User: The target is a UPF0033 domain-containing protein.

Target sequence: MSVTIDARGLSCPQPVLMTMDEIKGGSEKEIKVLVDSEASKENVSRAAVSQGCKVVDIAQDGEEYTISLARD

Starting nanobody, numbered sequentially like the target: EVQLVESGGGTVQPGGSLRLSCEVSGTLFFILYWGWDRQAPGKQRELVATITIFGKTYYADSVKGRFAISRDKDKNTVYLEMNNLKPEDTAVYYCDVVYFDLVDDWVYPSWGQGTQVTVSS

This is the structural model for those sequences.
Amino acid sequence: MSVTIDARGLSCPQPVLMTMDEIKGGSEKEIKVLVDSEASKENVSRAAVSQGCKVVDIAQDGEEYTISLARD
Amino acid sequence: EVQLVESGGGTVQPGGSLRLSCEVSGTLFFILYWGWDRQAPGKQRELVATITIFGKTYYADSVKGRFAISRDKDKNTVYLEMNNLKPEDTAVYYCDVVYFDLVDDWVYPSWGQGTQVTVSS
């Protein structure tokens, strides 16, 4: 099961906060996060790894990124 | 970079209360997320409570209704009010944060060394 967090069009700190809320409050094994800047891609990835998630994949389509995260 | 200092731990009797504090210091940063974790001997580290910069909170089921997390917006300090403490709450409690460093525009985790809470008769 997976959940998708659409954070495109949002500025710091919203993409990181939305991701952290799902990591801490959710139960889905896989989390996908959509962002539209390299800065958001990096910071979401860093925050998720700091909380024990793994970054399984980062797909890029132009300026948009899809970050795939897995829980332990 | 930031530094975290936990305080407020100690030994209390069952049913007692403690207030943990975590003061975050440094320059040119802001905190996105505060949390308290705990780890009892021989057990895995457990998330206890979290609060975001916008005030959204989460609590582990084992502490709901007994613990309250809050923060002082002016001091970069987070608190954990612990009430009706039980022997199973005995653990080292760690403050952790996720912060944004204004110098390099990166997000970092940081955590303290922990403060001991012991609930015993």

The structures and binding outcomes discussed here are computed, not measured.

In the first trial, is binding better after changing the binder's F to Y at position 54, D to E at 105 and W to K at 106?

Model: Better, the predictions say. In CDR2, Y54 keeps the packing on target L17 and adds a hydrogen bond to target Q14. In CDR3, K106 forms a salt bridge with target E42, where tryptophan only packed, while E105 preserves a backbone hydrogen bond to target N43. The new polar pairings may help, though none is isolated. This becomes the parent, the design that further substitutions build on.

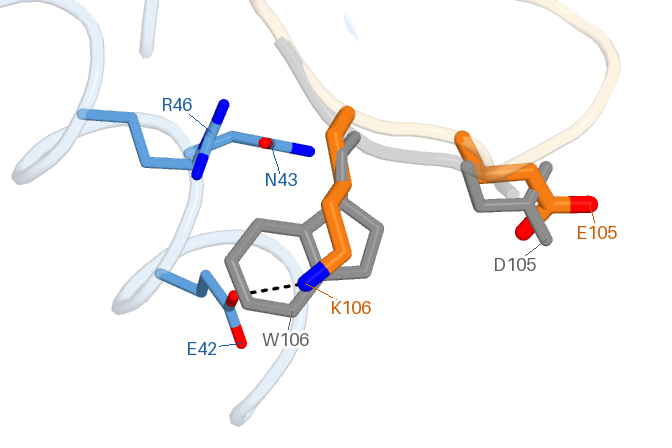
W to K at 106 and D to E at 105 near target E42, N43 and R46, with old side chains gray, new ones orange and target residues blue. These views use one predicted model apiece and draw its polar contacts as dashes; the description keeps to bonds found in a majority of the models.

User: Are Y to K at 54, E to P at 105 and Y to F at 108 likely to hurt the interaction?

Model: Yes, they likely hurt it. The variant has no reliably modelled binding position, so contacts cannot identify the cause. Lysine removes a ring that lay against target Q14 and L17, and proline may constrain CDR3 where it meets target N43. The parent stays.

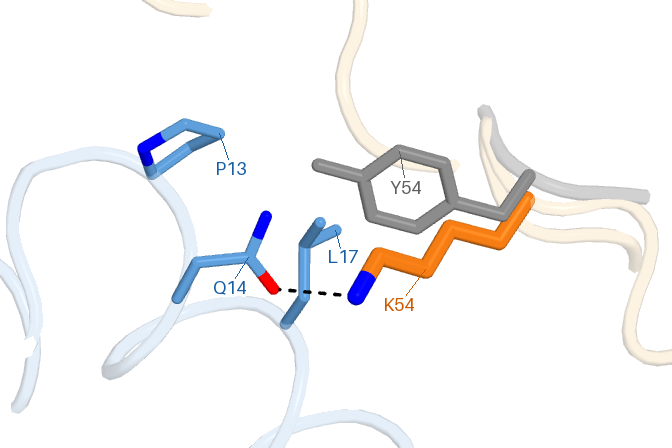
Y to K at 54, with target P13, Q14 and L17.

User: Rate V to L at 98 as positive, negative or null for affinity.

Model: Positive, most likely. Both side chains rest on target M20, and the longer leucine may fit that hydrophobic surface more closely. Other contacts shift, with binder Y54 losing its hydrogen bond to target Q14 but reaching target P13. L98 carries forward.

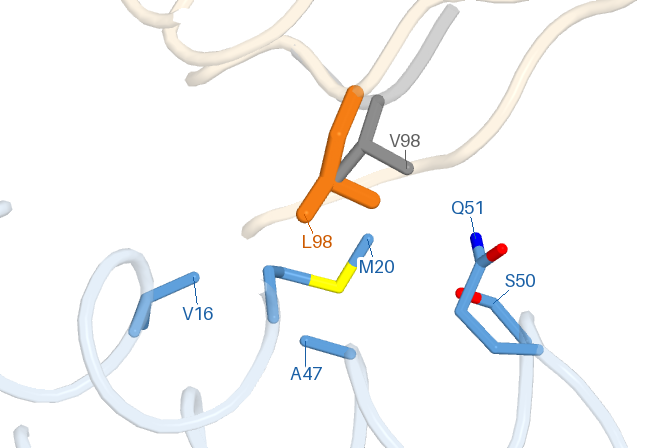
V to L at 98, with target V16, M20, A47, S50 and Q51.

User: Where does Y to F at 108, alone, stand relative to the parent?

Model: Behind it in predicted binding. Either ring lies against target R46, and framework residue L47 loses touch with target K24. That does not clearly explain the cost of removing the hydroxyl. Tyrosine stays.

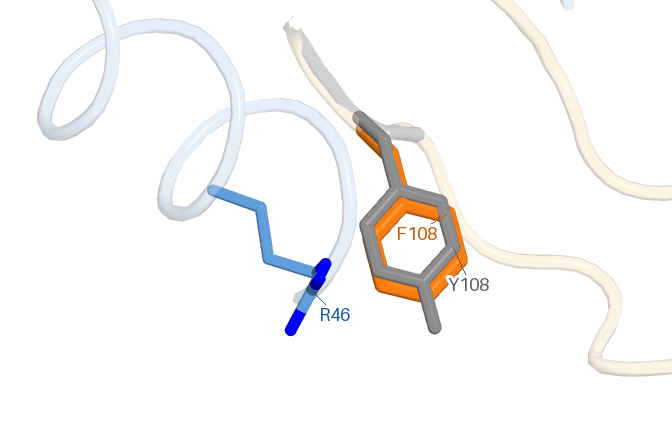
Y to F at 108, beside target R46.

User: What do Y to L at 33 and V to M at 107 do to binding?

Model: They are predicted to weaken it. In CDR1, Y33 covers target M20 and K24, whereas leucine only grazes target K24 and Q51. M107 keeps the backbone hydrogen bonds to target N43 and R46 and reaches target V16. Uncovering that methionine on the target is a plausible cause, but the substitutions are not separated. Both are dropped.

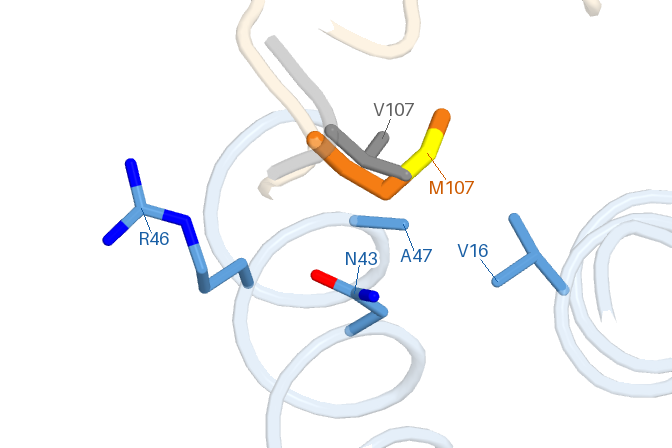
V to M at 107, with target V16, N43, R46 and A47.

User: Is binding better after L to F at 32 and L to W at 98?

Model: Not better; it is predicted to be about the same. F32 extends from target P13 to V16 and L17, and W98 from target M20 to A47 and S50. However, binder Y108 and P109 come away from target R46 and S50, so the added bulk may simply trade one contact for another. The parent stays.

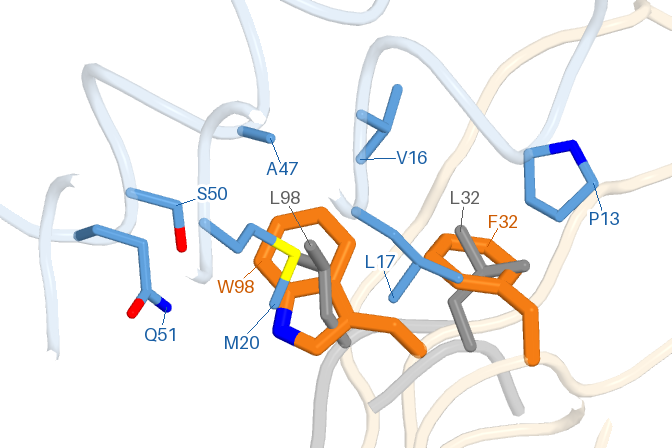
L to W at 98 and L to F at 32, with target P13, V16, L17, M20, A47 and S50.

User: Would E to V at 105 and Y to N at 108 hurt the interaction?

Model: Yes, they probably would. V105 retains the hydrogen bond to target N43, which uses the backbone. N108 replaces ring packing on target R46 with a hydrogen bond, perhaps a poor exchange, and CDR2 loses contacts with target P13 and L17. Neither is kept.

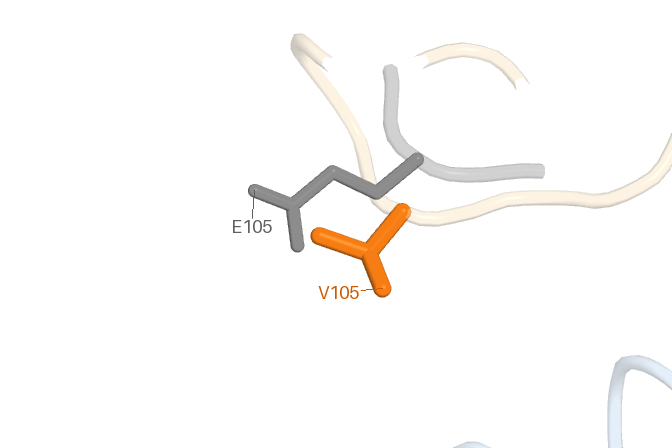
E to V at 105, with no target residue near enough to draw.

User: How would you rate Y to I at 58 for affinity?

Model: Positive, most likely. This CDR2 residue sits against target K24 and G25 both before and after, while binder Y54 slips off target P13. A compact, branched side chain may suit the spot, though the contacts do not explain the gain. I58 joins the parent.

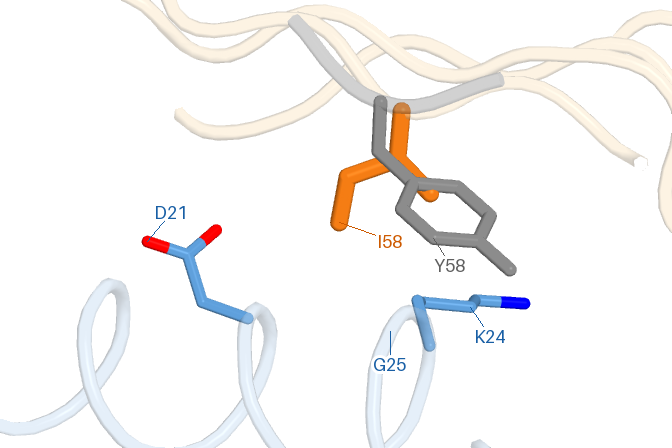
Y to I at 58, with target D21, K24 and G25.

User: Where does a variant with Y to I at 33 and T to F at 52 stand?

Model: Ahead of the parent in predicted binding. I33 keeps tyrosine's contacts with target M20 and K24. In CDR2, T52 touched target L17, whereas F52 lies on target M20 and D21, and binder I53 takes up the leucine contact. A ring against methionine is generally favorable, and the smaller residue at 33 may leave room for it. Both carry forward, sharing the credit.

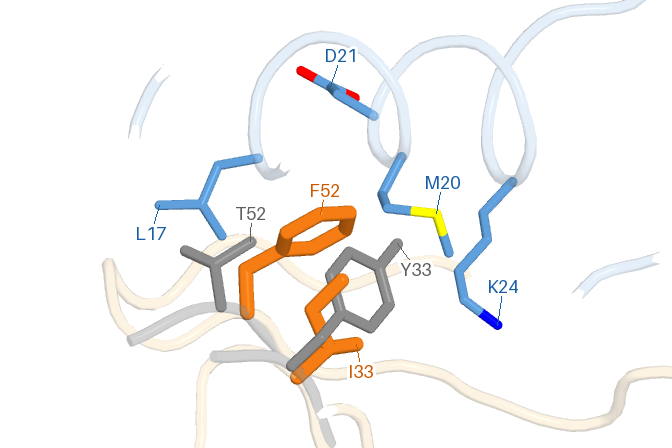
Y to I at 33 and T to F at 52, with target L17, M20, D21 and K24.

User: What do T to I at 57 and F to M at 100 do to binding?

Model: Nothing notable; predicted binding holds steady. Position 57 in CDR2 makes no lasting target contact either way, and M100 in CDR3 rests on target C12 as phenylalanine did. Binder E105 loses its hydrogen bond to target N43, and binder K106 nears the like-charged target R46, without a clear net cost. The parent stays.

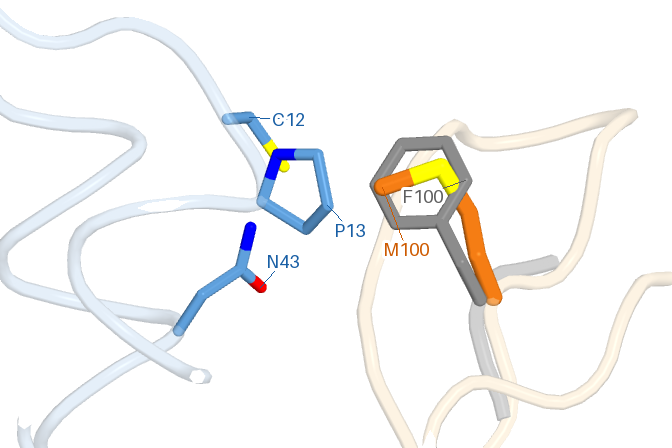
F to M at 100, with target C12, P13 and N43.

User: Is binding better after F to M at 100 together with Y to F at 108?

Model: Better, yes, as modelled. M100 only brushes target C12, and F108 lies on target R46 as tyrosine did. The new contacts arise elsewhere: binder Y54 hydrogen-bonds to target D21, and framework W111 meets target S50. Since F108 alone lowered predicted binding in an earlier parent, its effect seems to depend on context, perhaps through how the binder settles. Both are kept.

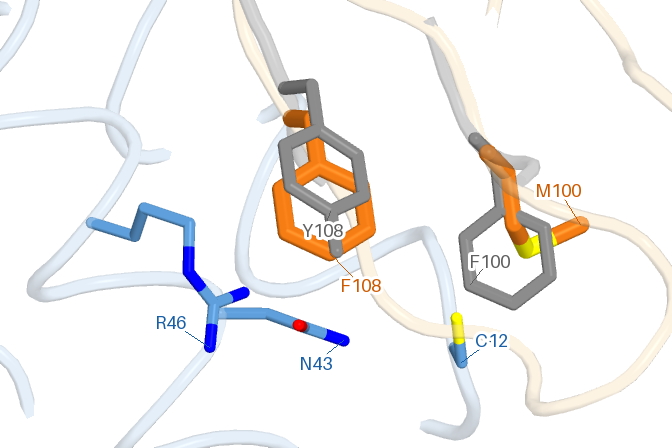
Y to F at 108 and F to M at 100, with target C12, N43 and R46.

User: Are L to F at 32 and P to W at 109 likely to hurt?

Model: Yes, the predicted loss is large. F32 again spreads over target P13, V16 and L17. P109 in CDR3 touched target S50, while tryptophan also reaches target M20, K24 and Q51. Meanwhile binder L98 loses target M20, and binder Y54 and K56 lose contacts with target D21. The tryptophan may crowd out useful contacts, though it is not tested alone. Both are dropped.

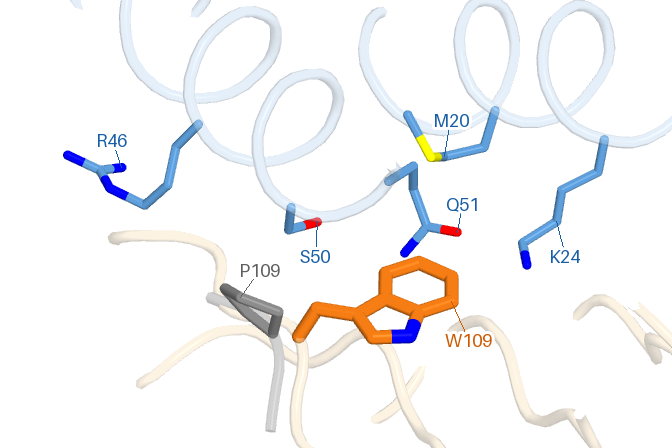
P to W at 109, with target M20, K24, R46, S50 and Q51.

User: Rate F to V at 52 with V to N at 107 for affinity.

Model: Strongly negative, most likely. No dependable binding arrangement emerges. In the parent, F52 covers target M20 and D21, and V107 sits against target V16 and N43. Shrinking one and making the other polar plausibly undermines both CDR2 and CDR3. The parent stays.

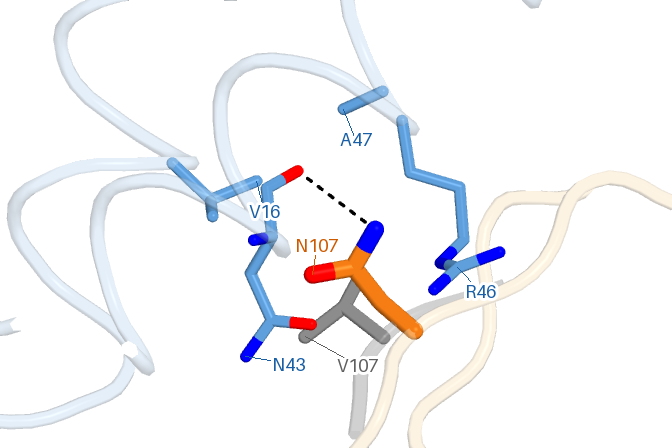
V to N at 107, with target V16, N43, R46 and A47.

User: Where does F to S at 52 with F to D at 108 stand?

Model: Behind the parent, by prediction. Serine gives up the ring's contacts with target M20 and D21 and hardly reaches target L17. D108 swaps packing on target R46 for a salt bridge, while binder Y54 loses target D21 and binder W111 loses target S50. The charge pair apparently cannot cover the losses, and neither substitution is kept.

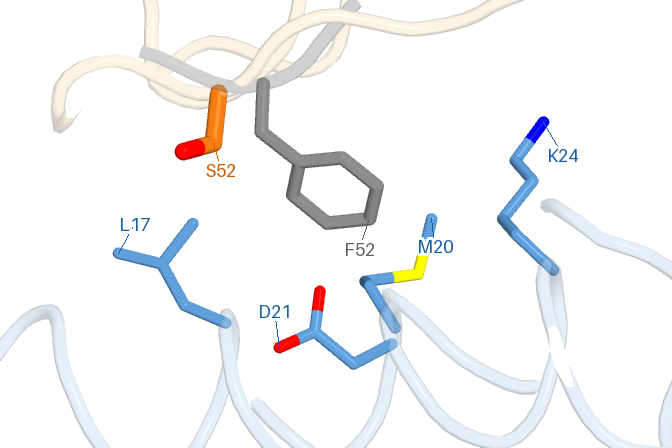
F to S at 52, with target L17, M20, D21 and K24.

User: What does F to S at 52 do by itself?

Model: It greatly weakens predicted binding. Serine makes no sustained target contact, and binder L47, Y54 and W111 lose contacts with target K24, D21 and S50, respectively. The ring therefore seems to steady the wider interface. The milder loss in the previous trial suggests that D108 partly compensates there. F52 stays.

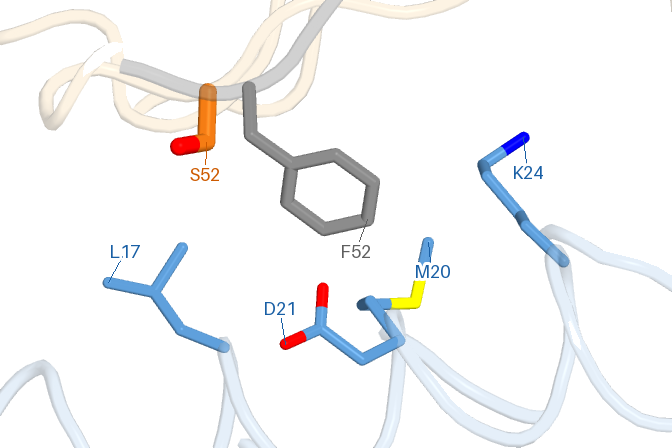
F to S at 52 alone, with target L17, M20, D21 and K24.

User: Is binding better after L to F at 32, I to T at 33 and I to T at 58?

Model: No, it is predicted to be far worse, and the binder cannot be placed with confidence. In the parent, I33 lies on target L17 and M20, and I58 on target K24 and G25. Smaller, polar threonines may serve both sites poorly, but F32 could also contribute. All are dropped.

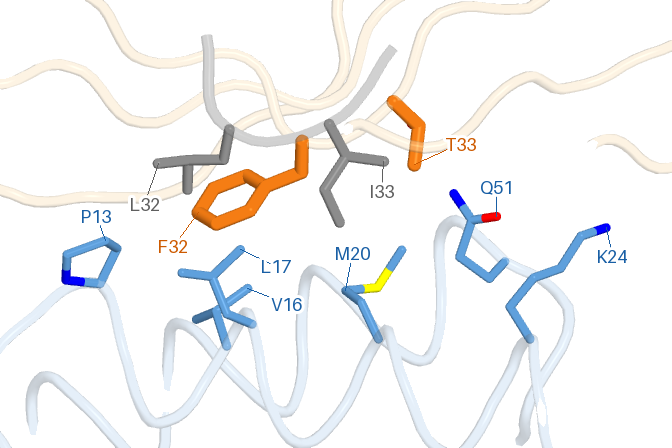
L to F at 32 and I to T at 33, with target P13, V16, L17, M20 and K24.

User: Is I to A at 33 likely to hurt the interaction?

Model: Yes, it likely does. Alanine loses the contacts with target L17 and M20 and holds no others, so a methyl group appears too short for this hydrophobic patch. I33 stays.

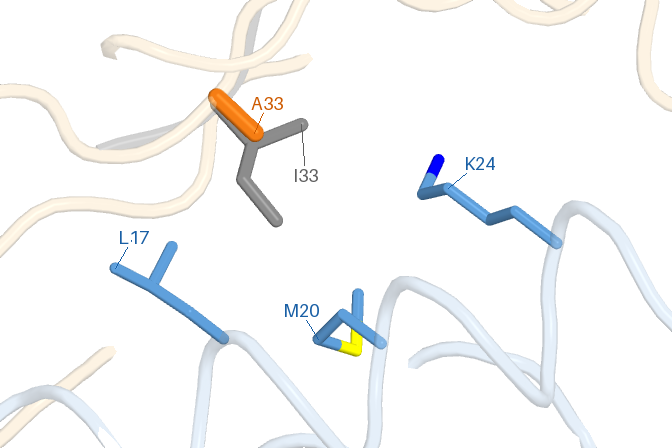
I to A at 33, with target L17, M20 and K24.

User: How would you rate I to Q at 33 for affinity?

Model: Negative, most likely. Glutamine is longer than alanine but only skims target M20, K24 and Q51, and binder K56 and I58 lose packing on target D21 and G25. Together, these two trials suggest that the position needs hydrophobic bulk as well as reach. The parent stays.

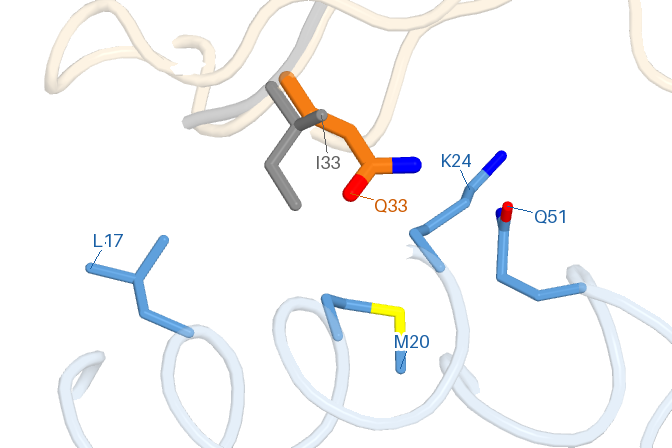
I to Q at 33, with target L17, M20, K24 and Q51.

User: Where does L to G at 102 with K to W at 106 stand?

Model: Behind the parent in predicted binding. Position 102 has no persistent target contact with either residue. K106 only lightly touches target N43 and R46 in this parent, while tryptophan packs on target A39 and E42. The contacts do not explain the loss, though glycine might loosen CDR3. Neither is kept.

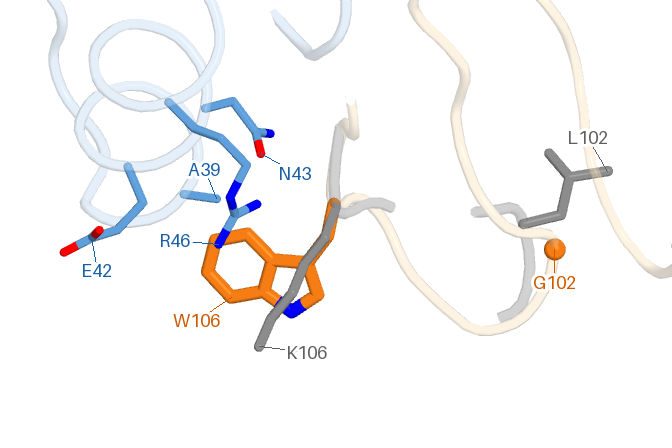
K to W at 106 and L to G at 102, with target A39, E42, N43 and R46.

User: Which design is best overall, and what does this target want from a binder?

Model: The best is the parent formed in trial 11, predicted to bind far better than the start, with a confidently modelled interface. It carries I33, F52, Y54, I58, L98, M100, E105, K106 and F108.

Its sequence: EVQLVESGGGTVQPGGSLRLSCEVSGTLFFILIWGWDRQAPGKQRELVATIFIYGKTIYADSVKGRFAISRDKDKNTVYLEMNNLKPEDTAVYYCDVLYMDLVDEKVFPSWGQGTQVTVSS

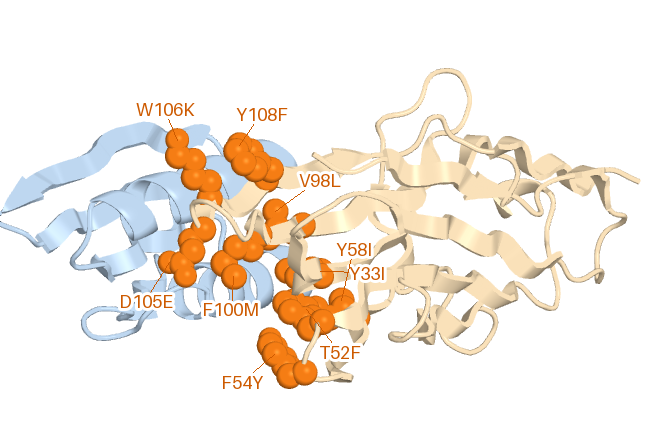
The final complex, with the target pale blue, the binder pale orange and side chains that differ from the start as orange spheres.

The predictions favor close hydrophobic cover of the target's helix around L17 and M20, using isoleucine at binder position 33, phenylalanine at 52 and leucine at 98. Beside that patch, binder Y54 and K56 meet target D21 with a hydrogen bond and a salt bridge, while a compact isoleucine at 58 suits target K24 and G25.

Along the other helix, the favored CDR3 makes backbone hydrogen bonds from E105 to target N43 and from V107 to target N43 and R46. It also lays the F108 ring on target R46, although phenylalanine's advantage over tyrosine depends on context. Binder P109 and W111 rest on target S50.

The clearest things to avoid are small or polar side chains at 33 and 52. Combinations that put polar residues at 58 or 107, proline at 105 or tryptophan at 109 also lower predicted binding, with individual blame less certain. Extra bulk at 32 and 98 brings no predicted gain, so added contacts seem worthwhile only when they leave the existing ones in place.